Antibody Variants Against a KOW Domain-Containing Protein

The target, a KOW domain-containing protein from Oxalobacteraceae: MKKDPIGPGSTVKFDSEDGPQTGTVHEIKTDLTNGAKVALVRVAGTLSGAPWRVPVNDLTHAEAA

The starting antibody Fv: VH: EVQLVQSGAEVKKPGESLKISCKGSGYDFTNSFIGWVRQMPGKGLEWMGYIYVGTSITRYSEKFKVQVTISADKSISTAYLQWSSLKASDTAMYYCARLPFGPVPEPFDVVWGQGTLVTVSS VL: DIVMTQTPLSLSVTPGQPASISCRSSQSLVDEYVKRALHWYLQKPGQSPQLLIYEISNRASGVPDRFSGSGSGTDFTLKISRVEAEDVGVYYCMQSLTTPATFGQGTKVEIK

This is the structural model for those sequences.
């Protein structure tokens, strides 16, 4: 089964303490500690507007509601 | 003050089990990623894996995937690194670290535990 | 695995003088999205490692501006403009382009 790779513009989901989060990938970088790819994900409702840094391996594509 | 305090040094024999701990304080431990790092004597650092404490989602470096178990107990703000059967080659210093994942402002800071020396010898 | 090679492996510096550490990777640390996958750590004697420079040239929180990083491709440099007593320890470069992340051999910096 072929899926579009997660990259800038992807709508994604990941788990958090407050339940599932959904957001849009702004940028792909590398982790500065363990060598994994890291997405900068913009999540609506984040007060500072700061993107979430989420390991790409922890992301899945989000489906439309 | 953000701190990670690790359990004390261990002297073990091959084949024994071991669980070492990393207790966090001074921040929301449940919304954090705790990583484990090995430093063999005289060597550089090796990332082993991490856990997102709030969900218990755990990822391992391929090298360590079947050798150790990473876990956490969020009720006591503690992450763990565990072996079911130690080998002499597991002799190393082990650090925990708070990884810069989640909504983390720049410039980054990585908070490290003080290290736990594990010695495995006959 | 990407091999990281540091030179020199040991450096003895008179206080107040500059120091320079080179790091070379066995392949370019650049891909489609990632351009700056080289970082520097310092491990002071008897202490845990600390992040010093991330993404080639960005100082980590609390790192004095006498530390600077530069480079591209396969060749990277850490400079200390004026070495102080608290700068002693082992300096490691690390690549994070591919898993596993890999470190250089370390450069031990001492005051003479």
């Amino acid at each position: 089964m072929k899926k579009d790779p997660i990259g800038p513009g992807s709508t994604v989901k990941f788990d958090s303490e407050d339940g599932p989060q959904t957001g849009t990938v702004h940028e792909i970088k590398t982790d500065l500690t363990n060598g994994a790819k890291v997405a900068l994900v913009r999540v609506a409702g984040t007060l500072s507007g700061a993107p979430w840094r989420v390991p790409v391996n922890d992301l899945t594509h989000a489906e439309a509601a | 003050e953000v701190q990670l305090v690790q359990s004390g040094a261990e002297v073990k024999k091959p084949g024994e089990s071991l669980k070492i701990s990393c207790k966090g304080s001074g921040y929301d431990f449940t919304n954090s990623f705790i990583g484990w790092v090995r430093q063999m004597p005289g060597k550089g650092l090796e990332w082993m894996g991490y856990i997102y404490v709030g969900t218990s989602i755990t990822r391992y470096s391929e090298k360590f995937k079947v050798q150790v178990t990473i876990s956490a107990d969020k009720s006591i703000s503690t992450a763990y690194l565990q072996w079911s059967s130690l080998k002499a080659s597991d002799t190393a210093m082990y650090y925990c670290a708070r990884l810069p994942f989640g909504p983390v402002p720049e410039p980054f800071d990585v908070v490290w535990g003080q290290g736990t020396l594990v010695t495995v010898s006959s | 695995d990407i091999v990281m090679t540091q030179t020199p492996l040991s450096l003895s510096v008179t206080p107040g003088q500059p120091a320079s550490i080179s790091c070379r990777s066995s392949q370019s640390l650049v891909d489609e999205y990632v351009k700056r996958a080289l970082h520097w750590y310092l491990q002071k004697p008897g202490q845990s490692p600390q992040l010093l420079i991330y993404e080639i040239s960005n100082r980590a929180s609390g790192v004095p501006d006498r530390f600077s990083g530069s480079g591209s491709g396969t060749d990277f440099t850490l400079k200390i403009s004026r070495v102080e007593a608290e700068d002693v320890g082992v300096y490691y470069c690390m690549q994070s382009l591919t898993t596993p992340a890999t470190f250089g051999q370390g450069t031990k910096v001492e005051i003479k």

The antibody grips target residues I28 to K37, two strands and their connecting loop, while heavy CDR-H3 also lies against target W52, R53 and P55. Antibody residues are marked heavy or light, and all others belong to the target. Numbering is sequential along each chain. Every structure and binding outcome here comes from computation rather than measurement.

Problem. Heavy L99 grazes T33, and light V34 rests against K29, T30 and K37. What do heavy L99H and light V34A do?

Solution. They are expected to hurt, so the start remains the best design so far. No reliable pose emerges, but alanine probably gives up packing, and histidine may fit poorly beside T33.

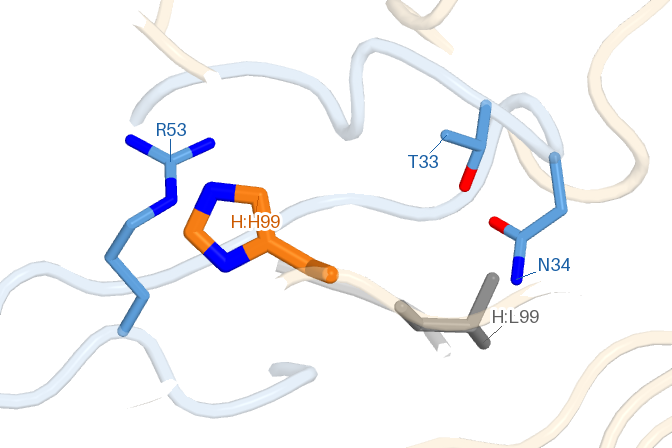
Heavy L99H overlaid on the earlier pose near T33, N34 and R53, with the old side chain gray, the new one orange and target residues blue. The close-ups each come from a single predicted structure, whose polar contacts are dashed; the discussion ignores those that don't recur across predictions.

Problem. Heavy F101 lies against R53 and P55, and light T99 hydrogen-bonds to the G35 backbone. How do heavy F101I and light T99I fare?

Solution. The pair is computed to be neutral and is not kept. Heavy I101 only brushes R53, while light I99 packs against G35, perhaps offsetting the lost contacts.

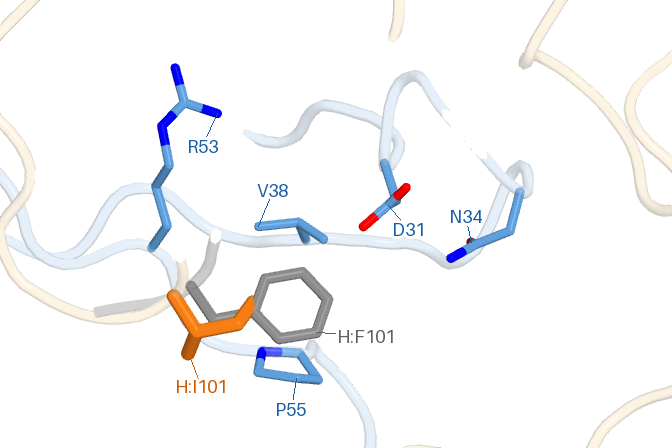
Heavy F101I beside R53 and P55.

Problem. Heavy Y52 scarcely reaches D15, and light A101 sits against N34. What follows from heavy Y52H and light A101Y?

Solution. This candidate is computed to be strongly unfavorable. Its pose is uncertain, though tyrosine may be too large for the space beside N34.

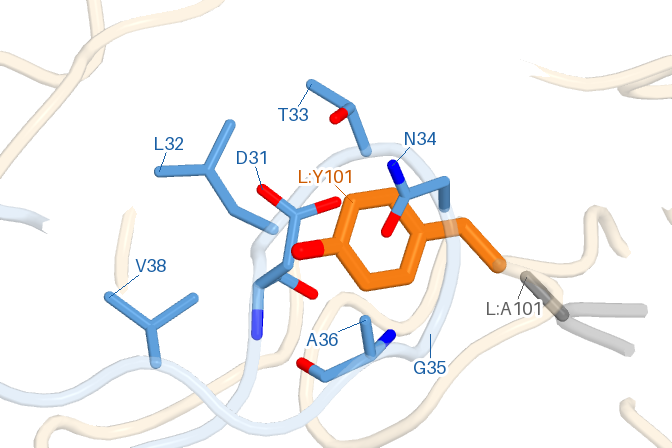
Light A101Y overlaid on the earlier pose near T33, N34 and G35.

Problem. Light D31 forms a salt bridge with K37, and light Y33 covers P8 and I28. What about light D31P with light Y33M?

Solution. These mutations are expected to hurt. There is no dependable pose, but proline cannot keep the salt bridge and may distort CDR-L1.

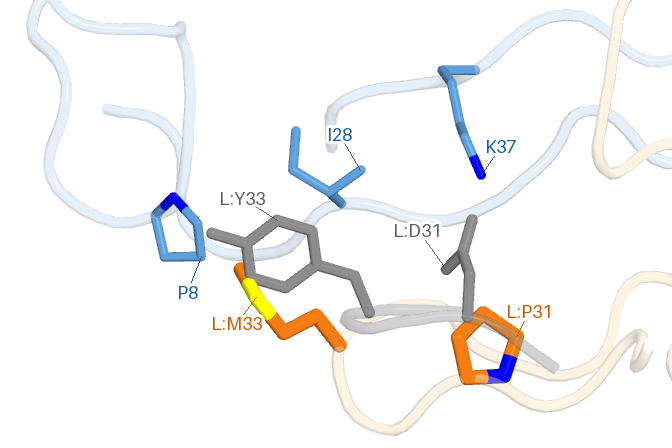
Light D31P and light Y33M overlaid on the earlier pose near P8, I28 and K37.

Problem. Heavy G102 hydrogen-bonds to R53, backbone to backbone, and light Y54 contacts L32. How do heavy G102D and light Y54F compare?

Solution. The change is computed to be unfavorable, with no clear pose. A side chain replacing glycine may obstruct the close backbone approach.

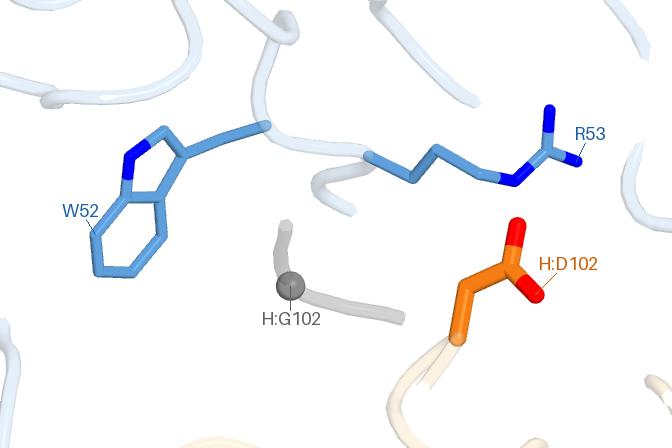
Heavy G102D overlaid on the earlier pose near W52 and R53.

Problem. Heavy I57 brushes D58, and heavy L99 grazes T33. What is the effect of heavy I57R and heavy L99S?

Solution. They are expected to help, and this becomes the best design so far. Heavy S99 hydrogen-bonds to D31 and T33, heavy V110 gains L32, and heavy R57 just reaches N57. Serine's small polar side chain probably suits these polar neighbors, though its contribution is not isolated.

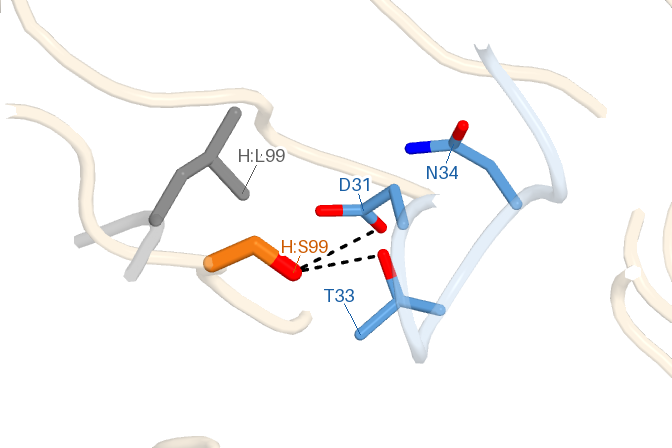
Heavy L99S beside D31 and T33.

Problem. Heavy S99 bonds to D31 and T33, while light A101 meets N34 through packing and a backbone hydrogen bond. What do heavy S99Q and light A101Y do?

Solution. Together they are expected to hurt badly. No reliable pose is available, but both add bulk around the target loop, suggesting crowding.

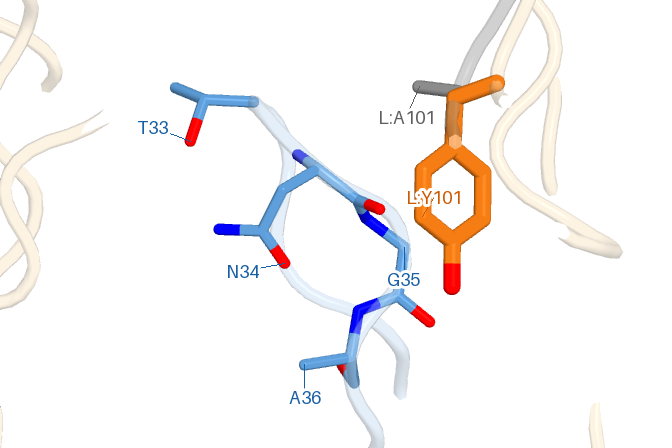
Light A101Y overlaid on the earlier pose near T33 and N34.

Problem. Heavy G102 pairs with the R53 backbone, and light E55 forms a salt bridge with K29. How do heavy G102E and light E55R fare?

Solution. The result is computed to be highly unfavorable, and the pose is unresolved. Arginine probably repels K29, while glutamate may disturb the backbone pairing.

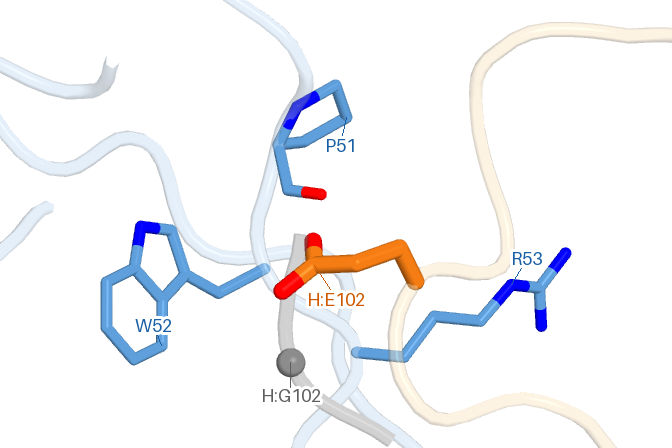
Heavy G102E overlaid on the earlier pose near P51, W52 and R53.

Problem. Heavy G102 bonds to R53, and heavy V110 touches L32 and T33. What about heavy G102F with heavy V110D?

Solution. This pair is expected to hurt greatly. Without a trustworthy pose, plausible causes are a ring crowding the target strand and a charge buried beside L32.

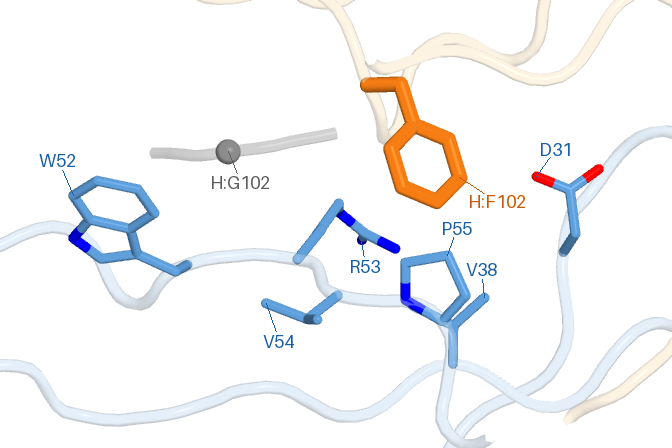
Heavy G102F overlaid on the earlier pose near W52 and R53.

Problem. Heavy D28 touches the similarly charged E17, and heavy P103 rests on T46 and W52. What follows from heavy D28L and heavy P103L?

Solution. Little change is predicted, and neither is kept. The leucines retain those contacts and heavy L103 adds A50, but heavy E106 loses its salt bridge with R53, possibly cancelling any relief from repulsion.

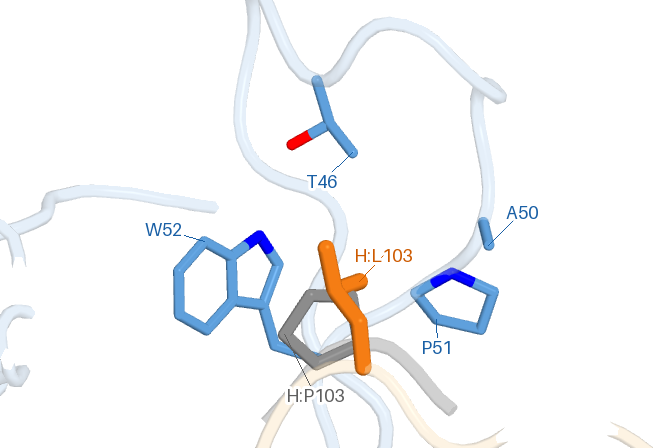
Heavy P103L beside T46, A50 and W52.

Problem. Heavy P103 contacts T46 and W52, and heavy F108 contacts L32 and R53. How do heavy P103R and heavy F108D compare?

Solution. They are computed to be about neutral and are set aside. Heavy R103 keeps W52 and forms a salt bridge with D18. That may compensate for heavy D108 only skimming L32 and heavy E106 losing its bridge to R53.

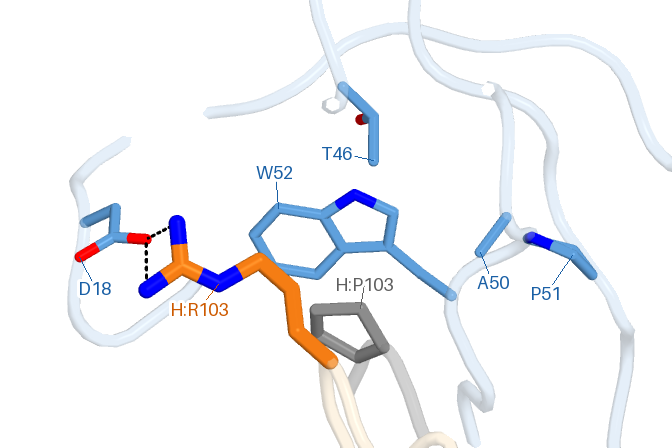
Heavy P103R beside D18 and W52.

Problem. Heavy Y52 touches P55 and hydrogen-bonds to D58, while heavy F101 covers V38, R53 and P55. What do heavy Y52Q and heavy F101L do?

Solution. They are expected to help greatly, giving a new best design so far. Heavy Q52 keeps P55 and the D58 bond, and heavy L101 keeps R53 and P55. Slimmer side chains may fit better around P55, but the contacts do not explain the gain, and heavy S99 even loses its T33 bond.

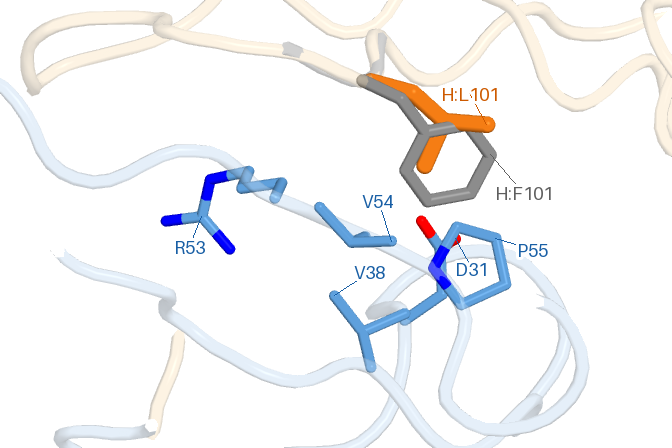
Heavy F101L beside V38, R53 and P55.

Problem. Heavy Q52 meets P55 and D58, and heavy G102 pairs with R53. What is the effect of heavy Q52K and heavy G102D?

Solution. The candidate is computed to be strongly unfavorable. Heavy K52 gains a salt bridge with D58, but heavy D102 hardly reaches R53, whose backbone bond shifts to heavy L101. Losing glycine probably displaces CDR-H3.

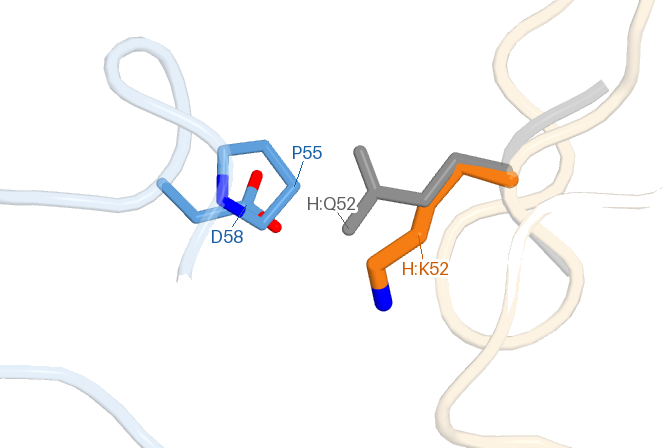
Heavy Q52K beside P55 and D58.

Problem. Heavy P103 lies on W52, and light H39 on L32. How do heavy P103M and light H39W fare?

Solution. They are expected to hurt severely. Both contacts persist and heavy M103 adds T46, yet light Y54 loses L32, light M94 loses T33 and heavy L101 loses R53. Tryptophan may wedge the target loop out of place.

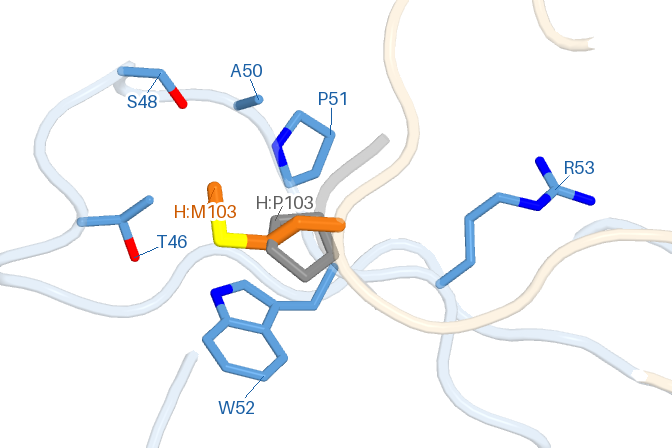
Heavy P103M beside T46 and W52.

Problem. Heavy D28 sits near E17, and heavy F33 contacts D31, A36, V38 and P55. What about heavy D28T with heavy F33R?

Solution. The combination is computed to be unfavorable. Heavy T28 grazes E17, while heavy R33 bridges to D31 and bonds to the A36 backbone. Packing lost elsewhere, on T33 and R53, may outweigh these polar gains.

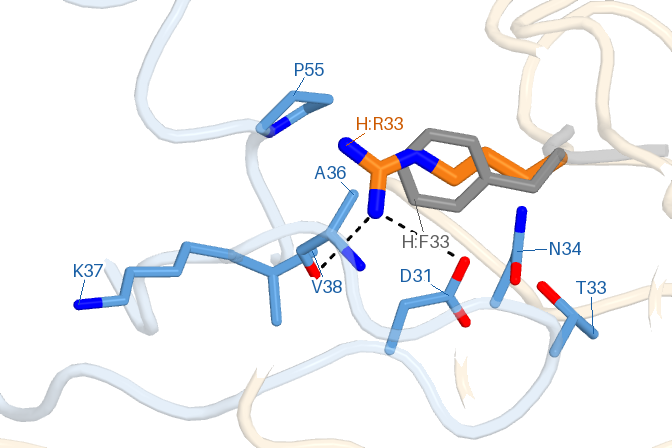
Heavy F33R beside D31, A36 and P55.

Problem. Heavy Y50 touches N34 and A36, and light Y33 covers G7, P8 and I28. What follows from heavy Y50W and light Y33F?

Solution. No real difference is expected, so neither is kept. Both new rings hold the same partners, suggesting that the tyrosine hydroxyls matter little.

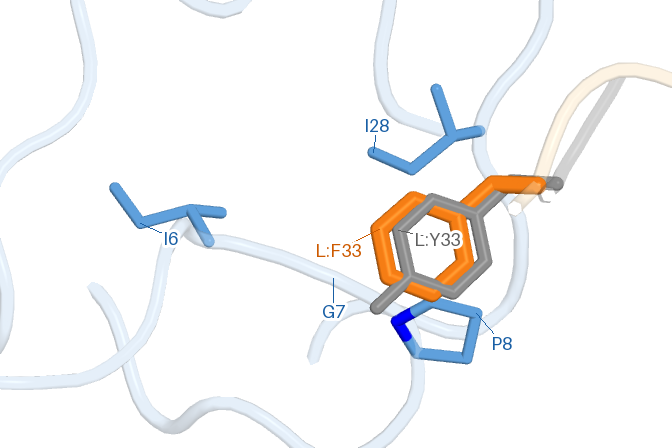
Light Y33F beside G7, P8 and I28.

Problem. Heavy L101 rests against R53 and P55, and light H39 against L32. What do heavy L101Y and light H39Y do?

Solution. This candidate is computed to be highly unfavorable. Heavy Y101 bonds to the D15 backbone, light Y39 bonds to T30, and salt bridges appear elsewhere, but packing on D31, A36 and R53 is lost. The larger rings may shift the whole fit.

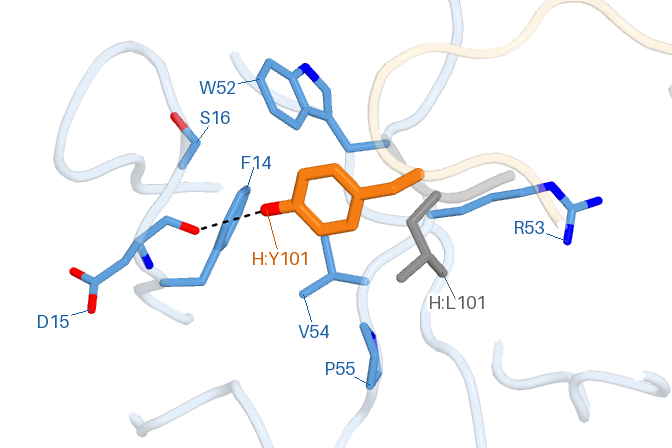
Heavy L101Y beside D15, V54 and P55.

Problem. Heavy Y50 contacts N34 and A36, and light A101 contacts N34. How do heavy Y50M and light A101V compare?

Solution. They are expected to help, and both are kept. Heavy M50 retains N34, light V101 touches T33 and N34, and heavy S99 regains its T33 bond, although light Y41 and light Y54 release L32. Valine plausibly fills a space too small for tyrosine, perhaps helped by the flexible methionine.

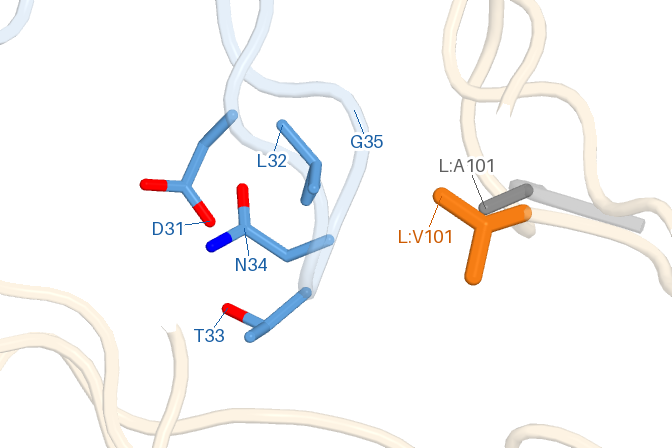
Light A101V beside T33 and N34.

That candidate is the best overall, computed to be far more favorable than the start: VH: EVQLVQSGAEVKKPGESLKISCKGSGYDFTNSFIGWVRQMPGKGLEWMGMIQVGTSRTRYSEKFKVQVTISADKSISTAYLQWSSLKASDTAMYYCARSPLGPVPEPFDVVWGQGTLVTVSS VL: DIVMTQTPLSLSVTPGQPASISCRSSQSLVDEYVKRALHWYLQKPGQSPQLLIYEISNRASGVPDRFSGSGSGTDFTLKISRVEAEDVGVYYCMQSLTTPVTFGQGTKVEIK

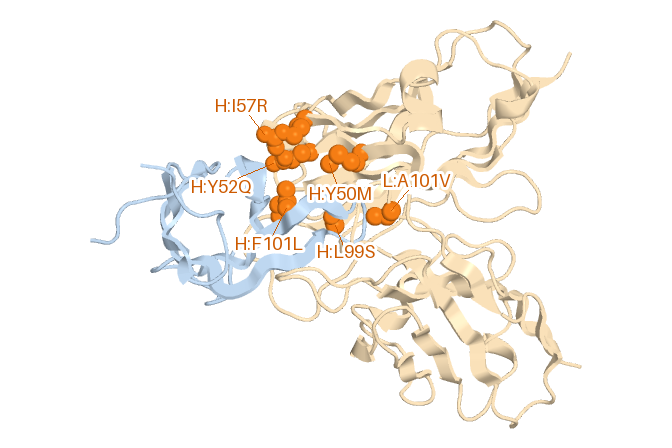
The whole complex, with the target pale blue, the antibody pale orange and side chains that differ from the start as orange spheres.

This design carries heavy Y50M, Y52Q, I57R, L99S and F101L, plus light A101V. The mutations came in pairs, so individual preferences are inferences.

Around target D31 to N34, the predictions favor a small hydrogen-bonding serine at heavy 99 amid nonpolar packing from heavy F33, heavy M50, heavy V110 and light V101. Along R53 to D58, they favor glycine at heavy 102 for backbone pairing, leucine at heavy 101, and polar partners for D58 at heavy 52 and 57. They also favor keeping acids at light 31 and 55, opposite K37 and K29, and an aromatic ring at light 33. Heavy 28 and 103 appear more tolerant.

The predictions disfavor replacing heavy G102, adding large rings at light 39 or 101, and gaining salt bridges or hydrogen bonds at the expense of close packing.